# Mutating an antibody Fv against an Enterococcus DUF7448 protein

The target was a DUF7448 domain-containing protein from Enterococcus, and the sequence used may be just one domain of it.

Target sequence: MWKDYVSLKELKKDLIFKKIVEWSESELILEDGTKLEVVCSEYDCCAYAGGEFKNVKLDAVITDIKIFDKGKRGYNGDGHTSYAEVVVYHNRNEIAKAKCTANDGNGGYYYSVCALKVKDKLCVVTDA

Starting Fv: VH: QVQLQQSGPELVKPGASVKMSCKASGYPFINLIIGWVKQRTGQGLEWIGEIDLNDGEAYYNEKFKDKATLTADKSSNTAYMQLSSLTSEDSAVYFCARIKGKVTGALDYWGQGTTVTVSS VL: DIELTQSPASLSASVGETVTITCRASGNIDKLLAWYQQKQGKSPQLLVYKTSELADGVPSRFSGSGSGTQYSLKINSLQPEDFGSYYCQHVDDDGVWTFGGGTKLEIK

Structure prediction before any mutation:
Amino acid sequence: MWKDYVSLKELKKDLIFKKIVEWSESELILEDGTKLEVVCSEYDCCAYAGGEFKNVKLDAVITDIKIFDKGKRGYNGDGHTSYAEVVVYHNRNEIAKAKCTANDGNGGYYYSVCALKVKDKLCVVTDA
Amino acid sequence: QVQLQQSGPELVKPGASVKMSCKASGYPFINLIIGWVKQRTGQGLEWIGEIDLNDGEAYYNEKFKDKATLTADKSSNTAYMQLSSLTSEDSAVYFCARIKGKVTGALDYWGQGTTVTVSS
Amino acid sequence: DIELTQSPASLSASVGETVTITCRASGNIDKLLAWYQQKQGKSPQLLVYKTSELADGVPSRFSGSGSGTQYSLKINSLQPEDFGSYYCQHVDDDGVWTFGGGTKLEIK
């Protein structure tokens, strides 16, 4: 019944010190075949979550990943959307960024969760 | 508007069983999960268990495993709780509430409660 | 399993005062803590979830905070409608839901 989410620290263990060799809007593929995906890990009815990578630097080694909360927008009764950014670093340099959202659907009565997925591990990015 | 409507009050004798209902309405739900909470007069809140209306899977607080039975009817968005072998300790208000999910970790819509009175 | 200890058990305050209610967990709950208000004879209502997120329609005079094992609900500038009982709640990784023992907030 309950999804098993891990910390970002735990998720990073499979990613740190590996090169990004391919990417799409929904995933990064590392030199050993490991995938870092942005997924909608939970939702109900008319809510959804997800994110898109842009401007990924190929052949860059991952040294850190951070998640930044970018707030929530909407009106009571009309639903809300939560925003976040996932930033992948080589040292202090951004080498990939995904803009992520999760909404709670029409009227705000539903829910969704945006998560990072690596293998069988999920890490929450944002939810609504 | 989302509503959880619970069945009316019950007056029952010790040793009997009672079955109460909790119907969700207002929006189409695909993945509705209903939790059940007990509150004795002047006391705090106590978790009983939950049921996923989509697949009928129920999970129980160990304390209530032999007392409560949770069932569901997906077609009517209705959850049911049956309490068996009633004693005076079972006299309480029983609430149903929607679980918004593990990540939120909270009960965001509550029914009005069903009062059960066990009298000798 | 996680236990939640609320304090104080009861509290008297006047309209316009600011009050703080605390909830202590027996182990780290990683900010997964909710607060409910229950008025006499009514159902509980969600106020705060994930430590500090206000539920829809909850006035901004309510705020939650905390980390690790220590959490608080603060009510600024009490209004007549704020009197009642308050409960904290956590759900663990095994799906076990735990409520605090409650705090009764009464008018002085």

The site combined strand residues, including Glu42, Tyr43, Lys72, Val113, Val124, Asp127 and Ala128, with three loop stretches: the N-terminus around Trp2, Asp44 to Cys46, and Gly108 to Tyr111.

Antibody residues carry H: or L: for the heavy or light chain and are numbered sequentially along each chain, while unprefixed residues belong to the target. Each design was built on the template, meaning the best design up to that point. All structures and binding effects here were computed, not measured.

## Design 1: L:E53N

Compared with the template, L:E53N was predicted to reduce affinity. L:Glu53, in CDR-L2, had only grazed Lys72, but opposite charges attract even without close packing, so a neutral amide may have given up a useful pull. The mutant could not be placed confidently on the target, which left that explanation tentative. The template was kept.

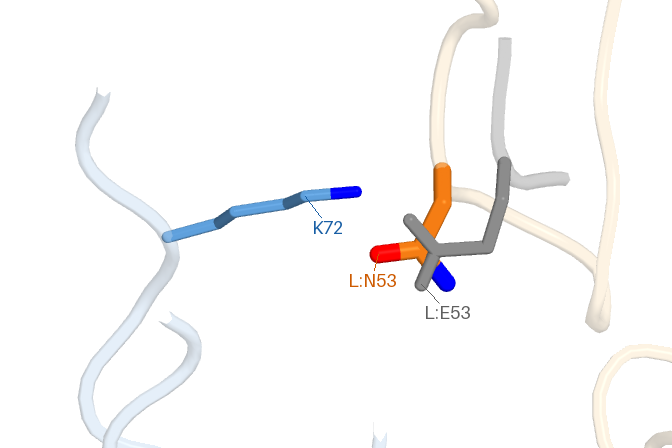
L:E53N beside target Lys72, with the old side chain in gray, the new one in orange and target residues in blue. Dashes in these pictures mark polar contacts in a single prediction; a bond that most other predictions lack is treated as absent in the text.

## Design 2: L:Y49V and L:E53N

With L:Y49V and L:E53N adopted together, the Fv was expected to bind more loosely. Framework residue L:Tyr49 had hydrogen-bonded to Lys72, which a valine side chain cannot do, so this design stripped the lysine of both polar neighbors. No reliable pose emerged. Since L:E53N had already fared worse alone, the cost of the valine was unclear. Neither mutation was kept.

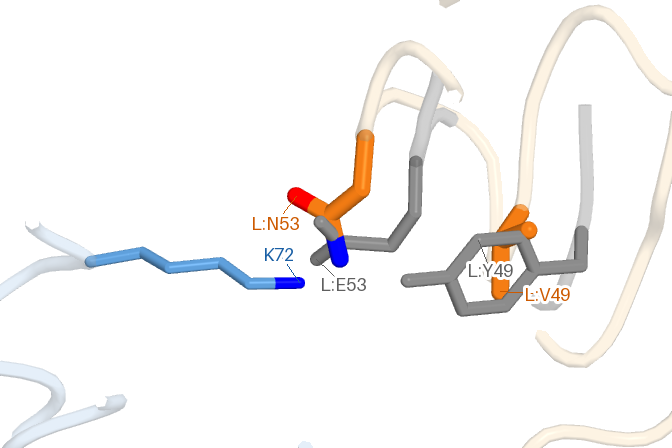
L:Y49V and L:E53N near target Lys72.

## Design 3: H:Y27I and L:G95M

With H:Y27I and L:G95M in place, the binder appeared in the model to underperform the template. H:Tyr27 in CDR-H1 had rested against Tyr109 and Tyr110, while L:Gly95 in CDR-L3 lay at the edge of Trp2. Isoleucine offers less flat surface to aromatic rings, and methionine restricts a backbone that glycine leaves flexible. Either could have mattered, and the uncertain pose did not separate them. Both were dropped.

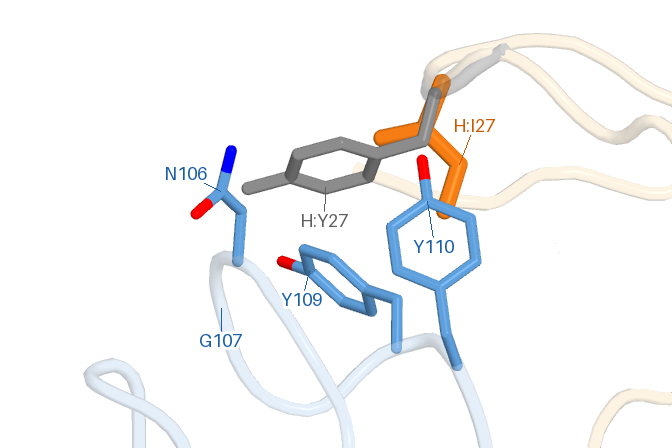
H:Y27I with target Asn106, Gly107, Tyr109 and Tyr110.

## Design 4: H:F29L

The H:F29L form was predicted to perform worse than the template. H:Phe29 had made only glancing contact with Asp44 and Tyr110, and the leucine version gave no dependable pose. This position often supports the CDR-H1 loop from within, but the contacts themselves did not explain the result. Phenylalanine stayed.

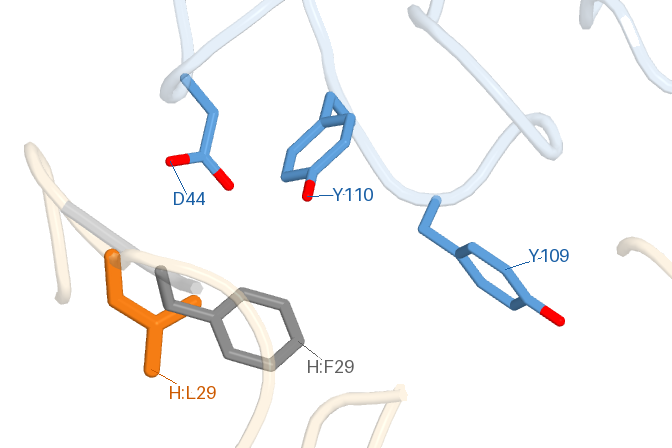
H:F29L with target Asp44, Tyr109 and Tyr110.

## Design 5: H:T104F

Following H:T104F, the complex showed improved predicted binding. H:Thr104 in CDR-H3 had scarcely reached Asp127, whereas phenylalanine packed against Tyr111, Val113, Asp127 and Ala128. The ring probably covered a largely nonpolar patch that threonine was too short to reach. The gain came even though L:Asp56 now lay near the like-charged target Asp104. This design became the template.

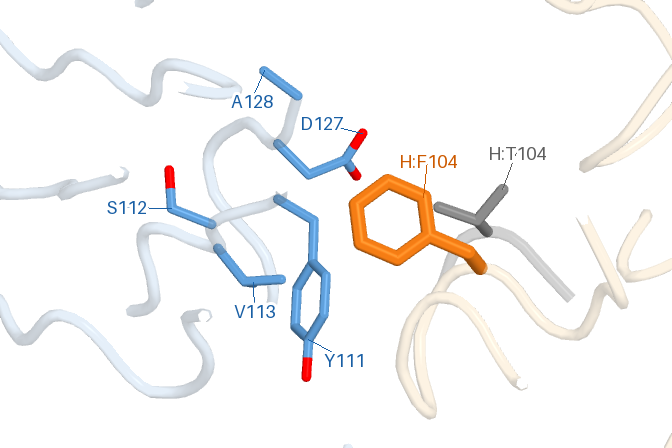
H:T104F with target Tyr111, Ser112, Val113, Asp127 and Ala128.

## Design 6: H:I30Y

When H:I30Y was modeled, the complex was destabilized. H:Ile30 in CDR-H1 had packed against Tyr43 and Cys45 while its backbone hydrogen-bonded to Asp44. A backbone bond depends on the loop sitting at the proper distance, and the longer tyrosine may have pushed it away. The mutant's placement was too uncertain to confirm this, and isoleucine was retained.

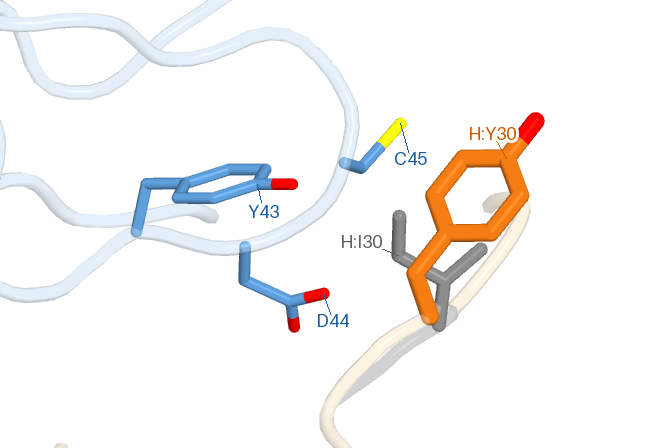
H:I30Y with target Tyr43, Asp44 and Cys45.

## Design 7: H:V103I

H:V103I was predicted to lower affinity relative to the template. H:Val103 in CDR-H3 had nestled against Val113 and Val124, with a backbone hydrogen bond to Glu42. Isoleucine has the same chemistry plus one carbon, so the loss suggested a snug fit with little spare room, although no trustworthy pose was obtained. Valine stayed.

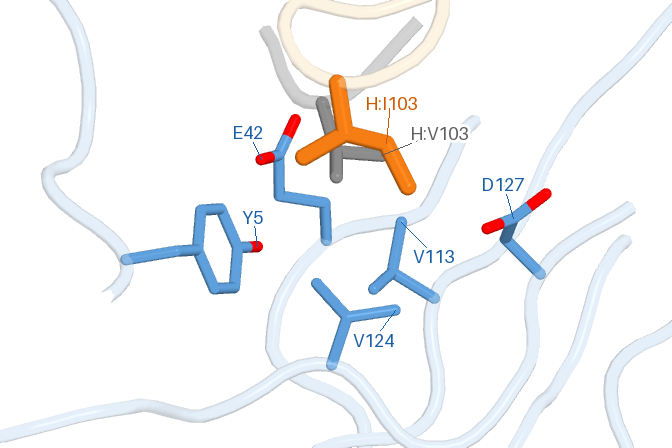
H:V103I with target Tyr5, Glu42, Val113, Val124 and Asp127.

## Design 8: H:F29L

Once H:F29L was introduced into the template carrying H:Phe104, the Fv was expected to bind about as before. Phenylalanine had only brushed Asp44, while leucine packed against Asp44 and Tyr110. Elsewhere, H:Tyr27 lost its packing with Tyr110, H:Ile99 with Trp2, and H:Lys100 with Tyr111, so gains and losses may have canceled. Given the result of design 4, the effect of this mutation seemed to depend on its background. It was not adopted.

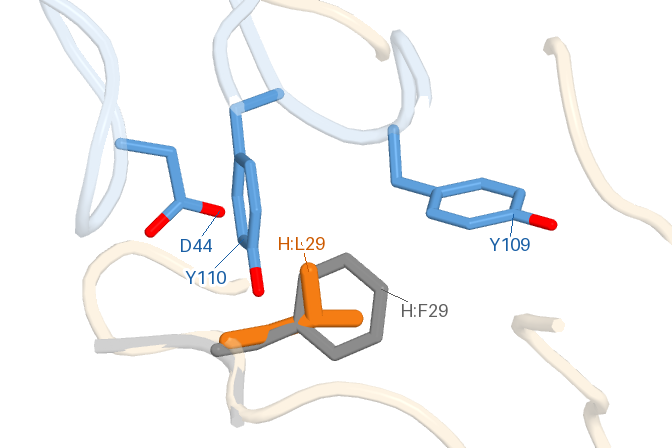
H:F29L with target Asp44, Tyr109 and Tyr110.

## Design 9: H:G101L and L:D93E

With H:G101L and L:D93E in place, the modeled binder appeared to fall far short of the template. H:Gly101 in CDR-H3 had lightly touched Glu42 and Tyr111, and L:Asp93 in CDR-L3 had done likewise with Trp2 and Lys3. Leucine added bulk where there had been no side chain, while glutamate kept the charge but extended its reach. Crowding of CDR-H3 was plausible, but with paired mutations and no credible pose, neither could be singled out. Both were discarded.

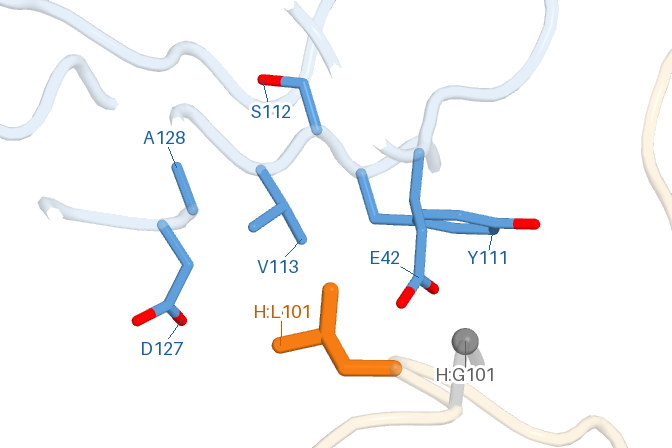
H:G101L with target Glu42, Tyr111, Ser112, Val113, Asp127 and Ala128.

## Design 10: H:R98G

In the prediction, the H:R98G form performed far worse than the template. H:Arg98, at the base of CDR-H3, had hydrogen-bonded to the backbone of Tyr109. Glycine removed the side chain responsible and may also have loosened the loop. The complex could no longer be modeled with confidence, and arginine was kept.

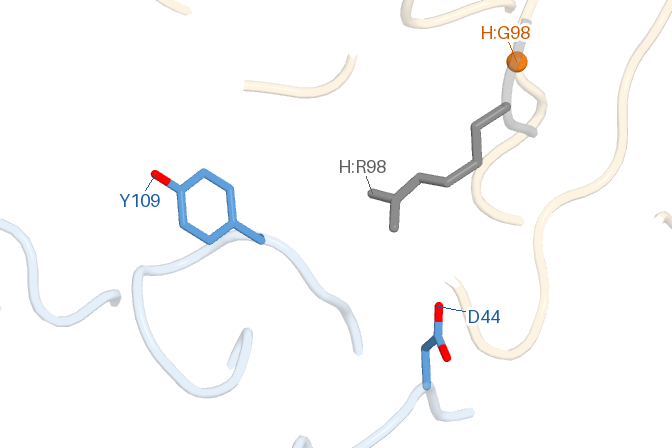
H:R98G with target Asp44 and Tyr109.

## Design 11: H:E50W

Following H:E50W, computed binding improved. H:Glu50 in CDR-H2 had hydrogen-bonded to Trp2, and the new tryptophan packed against that residue instead. An indole has one polar NH but a broad nonpolar face, so covering it was probably worth more than a hydrogen bond from a charged group that is costly to bury. H:Phe29 also gained packing against Asp44. This design became the template.

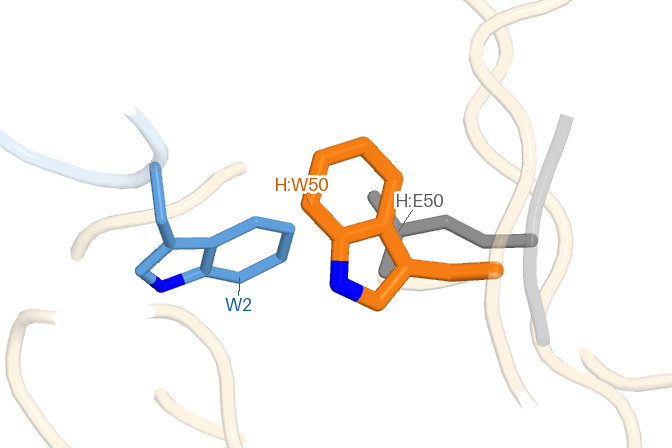
H:E50W beside target Trp2.

## Design 12: H:P28N and L:G95D

When H:P28N and L:G95D were modeled, the complex was strongly destabilized. Asparagine at H:28 skimmed Cys45 and Tyr110 just as proline had, while aspartate at L:95 packed against Trp2, which glycine had hardly touched. New contacts appeared, including a salt bridge from H:Lys102 to Asp4. However, H:Phe29 lost its packing with Asp44, and backbone hydrogen bonds from H:Asn31 to Tyr111 and H:Val103 to Glu42 disappeared.

Losing proline's rigidity or pressing a charge against Trp2 could each have been responsible. Neither mutation was carried forward.

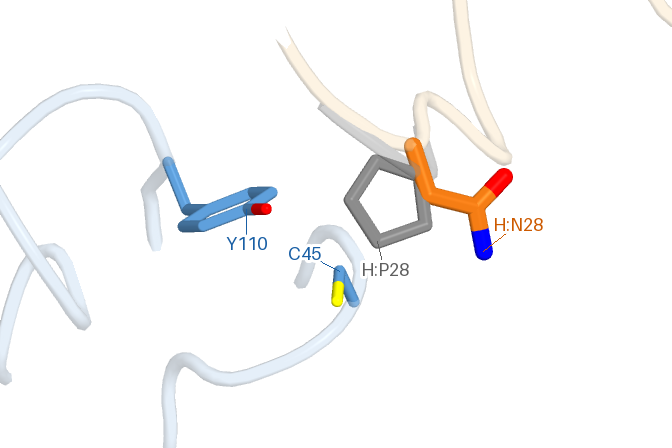
H:P28N with target Cys45 and Tyr110.

## Design 13: L:V91L and L:D94Y

Compared with the template, L:V91L with L:D94Y was predicted to enhance affinity. Both sat in CDR-L3. Leucine packed against Trp2 as valine had, and tyrosine, like the aspartate before it, stayed at that residue's fringe. H:Ile33 gained packing with Trp2 and H:Pro28 with Cys45, while L:Trp97 lost its packing with Trp2.

The same backbone hydrogen bonds vanished as in design 12, so their loss alone was unlikely to explain that earlier drop. A less charged, better-fitting surround for Trp2 may have helped here, though neither mutation could be credited individually. Both entered the template.

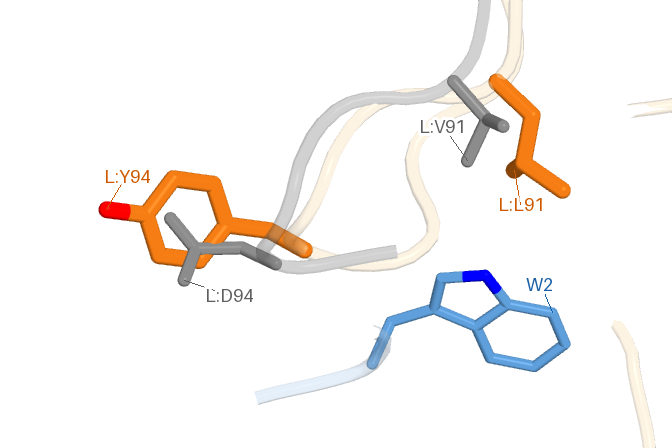
L:V91L and L:D94Y near target Trp2.

## Design 14: H:R98T

With H:R98T adopted, the Fv was expected to bind far more loosely. Arginine had hydrogen-bonded to the Tyr109 backbone and packed against Tyr111, whereas threonine made no lasting contact with the target. H:Pro28 and H:Ile30 also lost their packing with Cys45, as did H:Lys102 with Glu42. Together with the glycine result, this suggested that arginine's reach mattered and that a short polar group could not replace it. The template was unchanged.

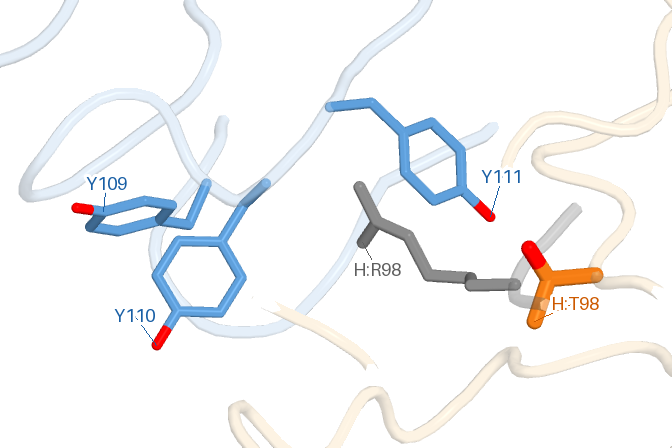
H:R98T with target Tyr109, Tyr110 and Tyr111.

## Design 15: H:G101Q

With H:G101Q in place, the binder appeared in the model to trail the template. Glycine had only skirted Trp2, Glu42 and Tyr111. Glutamine packed against Tyr111 and Val113 and hydrogen-bonded to the Ala128 backbone, and CDR-H1 gained contacts too. But H:Val103 lost Val113, H:Phe104 lost Tyr111, and H:Pro28 lost Cys45. Glutamine seemed to compete for surface that its hydrophobic neighbors already covered, a reading also consistent with the leucine in design 9. Glycine stayed.

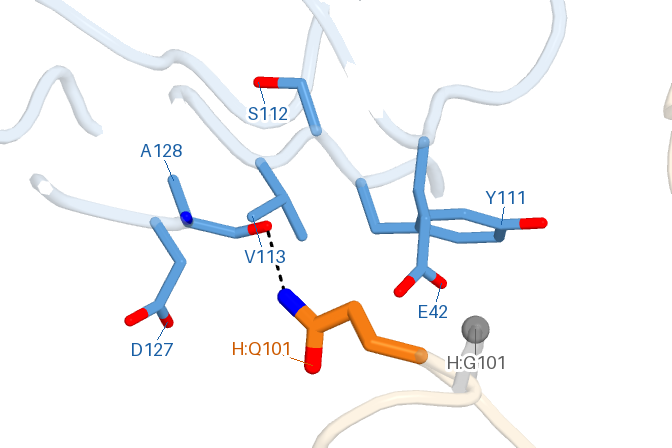
H:G101Q with target Glu42, Tyr111, Ser112, Val113, Asp127 and Ala128.

## Design 16: H:F104Y

The H:F104Y form was predicted to perform far worse than the template. Tyrosine kept phenylalanine's packing with Tyr111, Val113, Asp127 and Ala128 and added hydrogen bonds to the backbones of Ser112 and Ala128. H:Lys102 gained contacts with Lys3 but lost its packing with Glu42, while H:Ile33 lost its packing with Trp2 and L:Asp93 its backbone hydrogen bond to that residue.

Accommodating the hydroxyl may have shifted the loop or carried a desolvation cost, but the contacts did not fully explain so large a drop. Phenylalanine was retained.

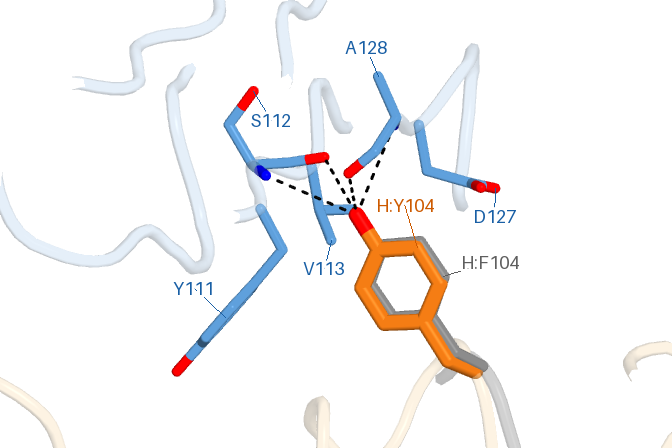
H:F104Y with target Tyr111, Ser112, Val113, Asp127 and Ala128.

## The resulting Fv

The best overall was design 13, carrying H:E50W, H:T104F, L:V91L and L:D94Y. It was predicted to bind far better than the starting Fv, with moderate confidence in the modeled interface.

Final Fv: VH: QVQLQQSGPELVKPGASVKMSCKASGYPFINLIIGWVKQRTGQGLEWIGWIDLNDGEAYYNEKFKDKATLTADKSSNTAYMQLSSLTSEDSAVYFCARIKGKVFGALDYWGQGTTVTVSS VL: DIELTQSPASLSASVGETVTITCRASGNIDKLLAWYQQKQGKSPQLLVYKTSELADGVPSRFSGSGSGTQYSLKINSLQPEDFGSYYCQHLDDYGVWTFGGGTKLEIK

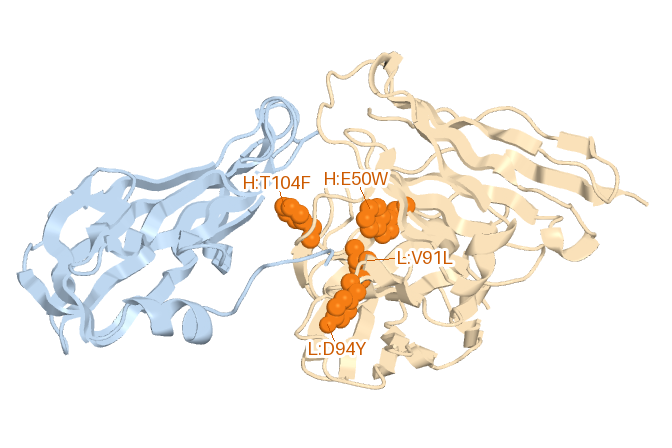
The final complex, with the target in pale blue, the binder in pale orange and side chains that differ from the start as orange spheres.

## What this target wants from a binder

The predictions favored nonpolar coverage of two areas. Trp2 was best served by H:Trp50, alongside H:Ile33, H:Ile99 and L:Leu91, the last introduced together with L:Tyr94. The patch around Tyr111, Val113, Val124 and Ala128 suited a compact valine at H:103 and a hydroxyl-free aromatic ring at H:104, with glycine at H:101 leaving them room.

Around those areas, the models favored the long H:Arg98 reaching the Tyr109 backbone, H:Ile30 and H:Asn31 holding the Tyr43 to Cys45 stretch, and an acidic L:53 facing Lys72. Salt bridges from L:Lys50 to Asp127 and L:Asp93 to Lys3 also featured in the final model, though neither was tested alone.

The predictions argued against shortening H:98, neutralizing L:53, or enlarging H:30, H:101 or H:103. Extra hydrogen bonds were no guarantee of improvement, since both H:Gln101 and H:Tyr104 made them and lowered predicted binding while neighboring contacts were lost.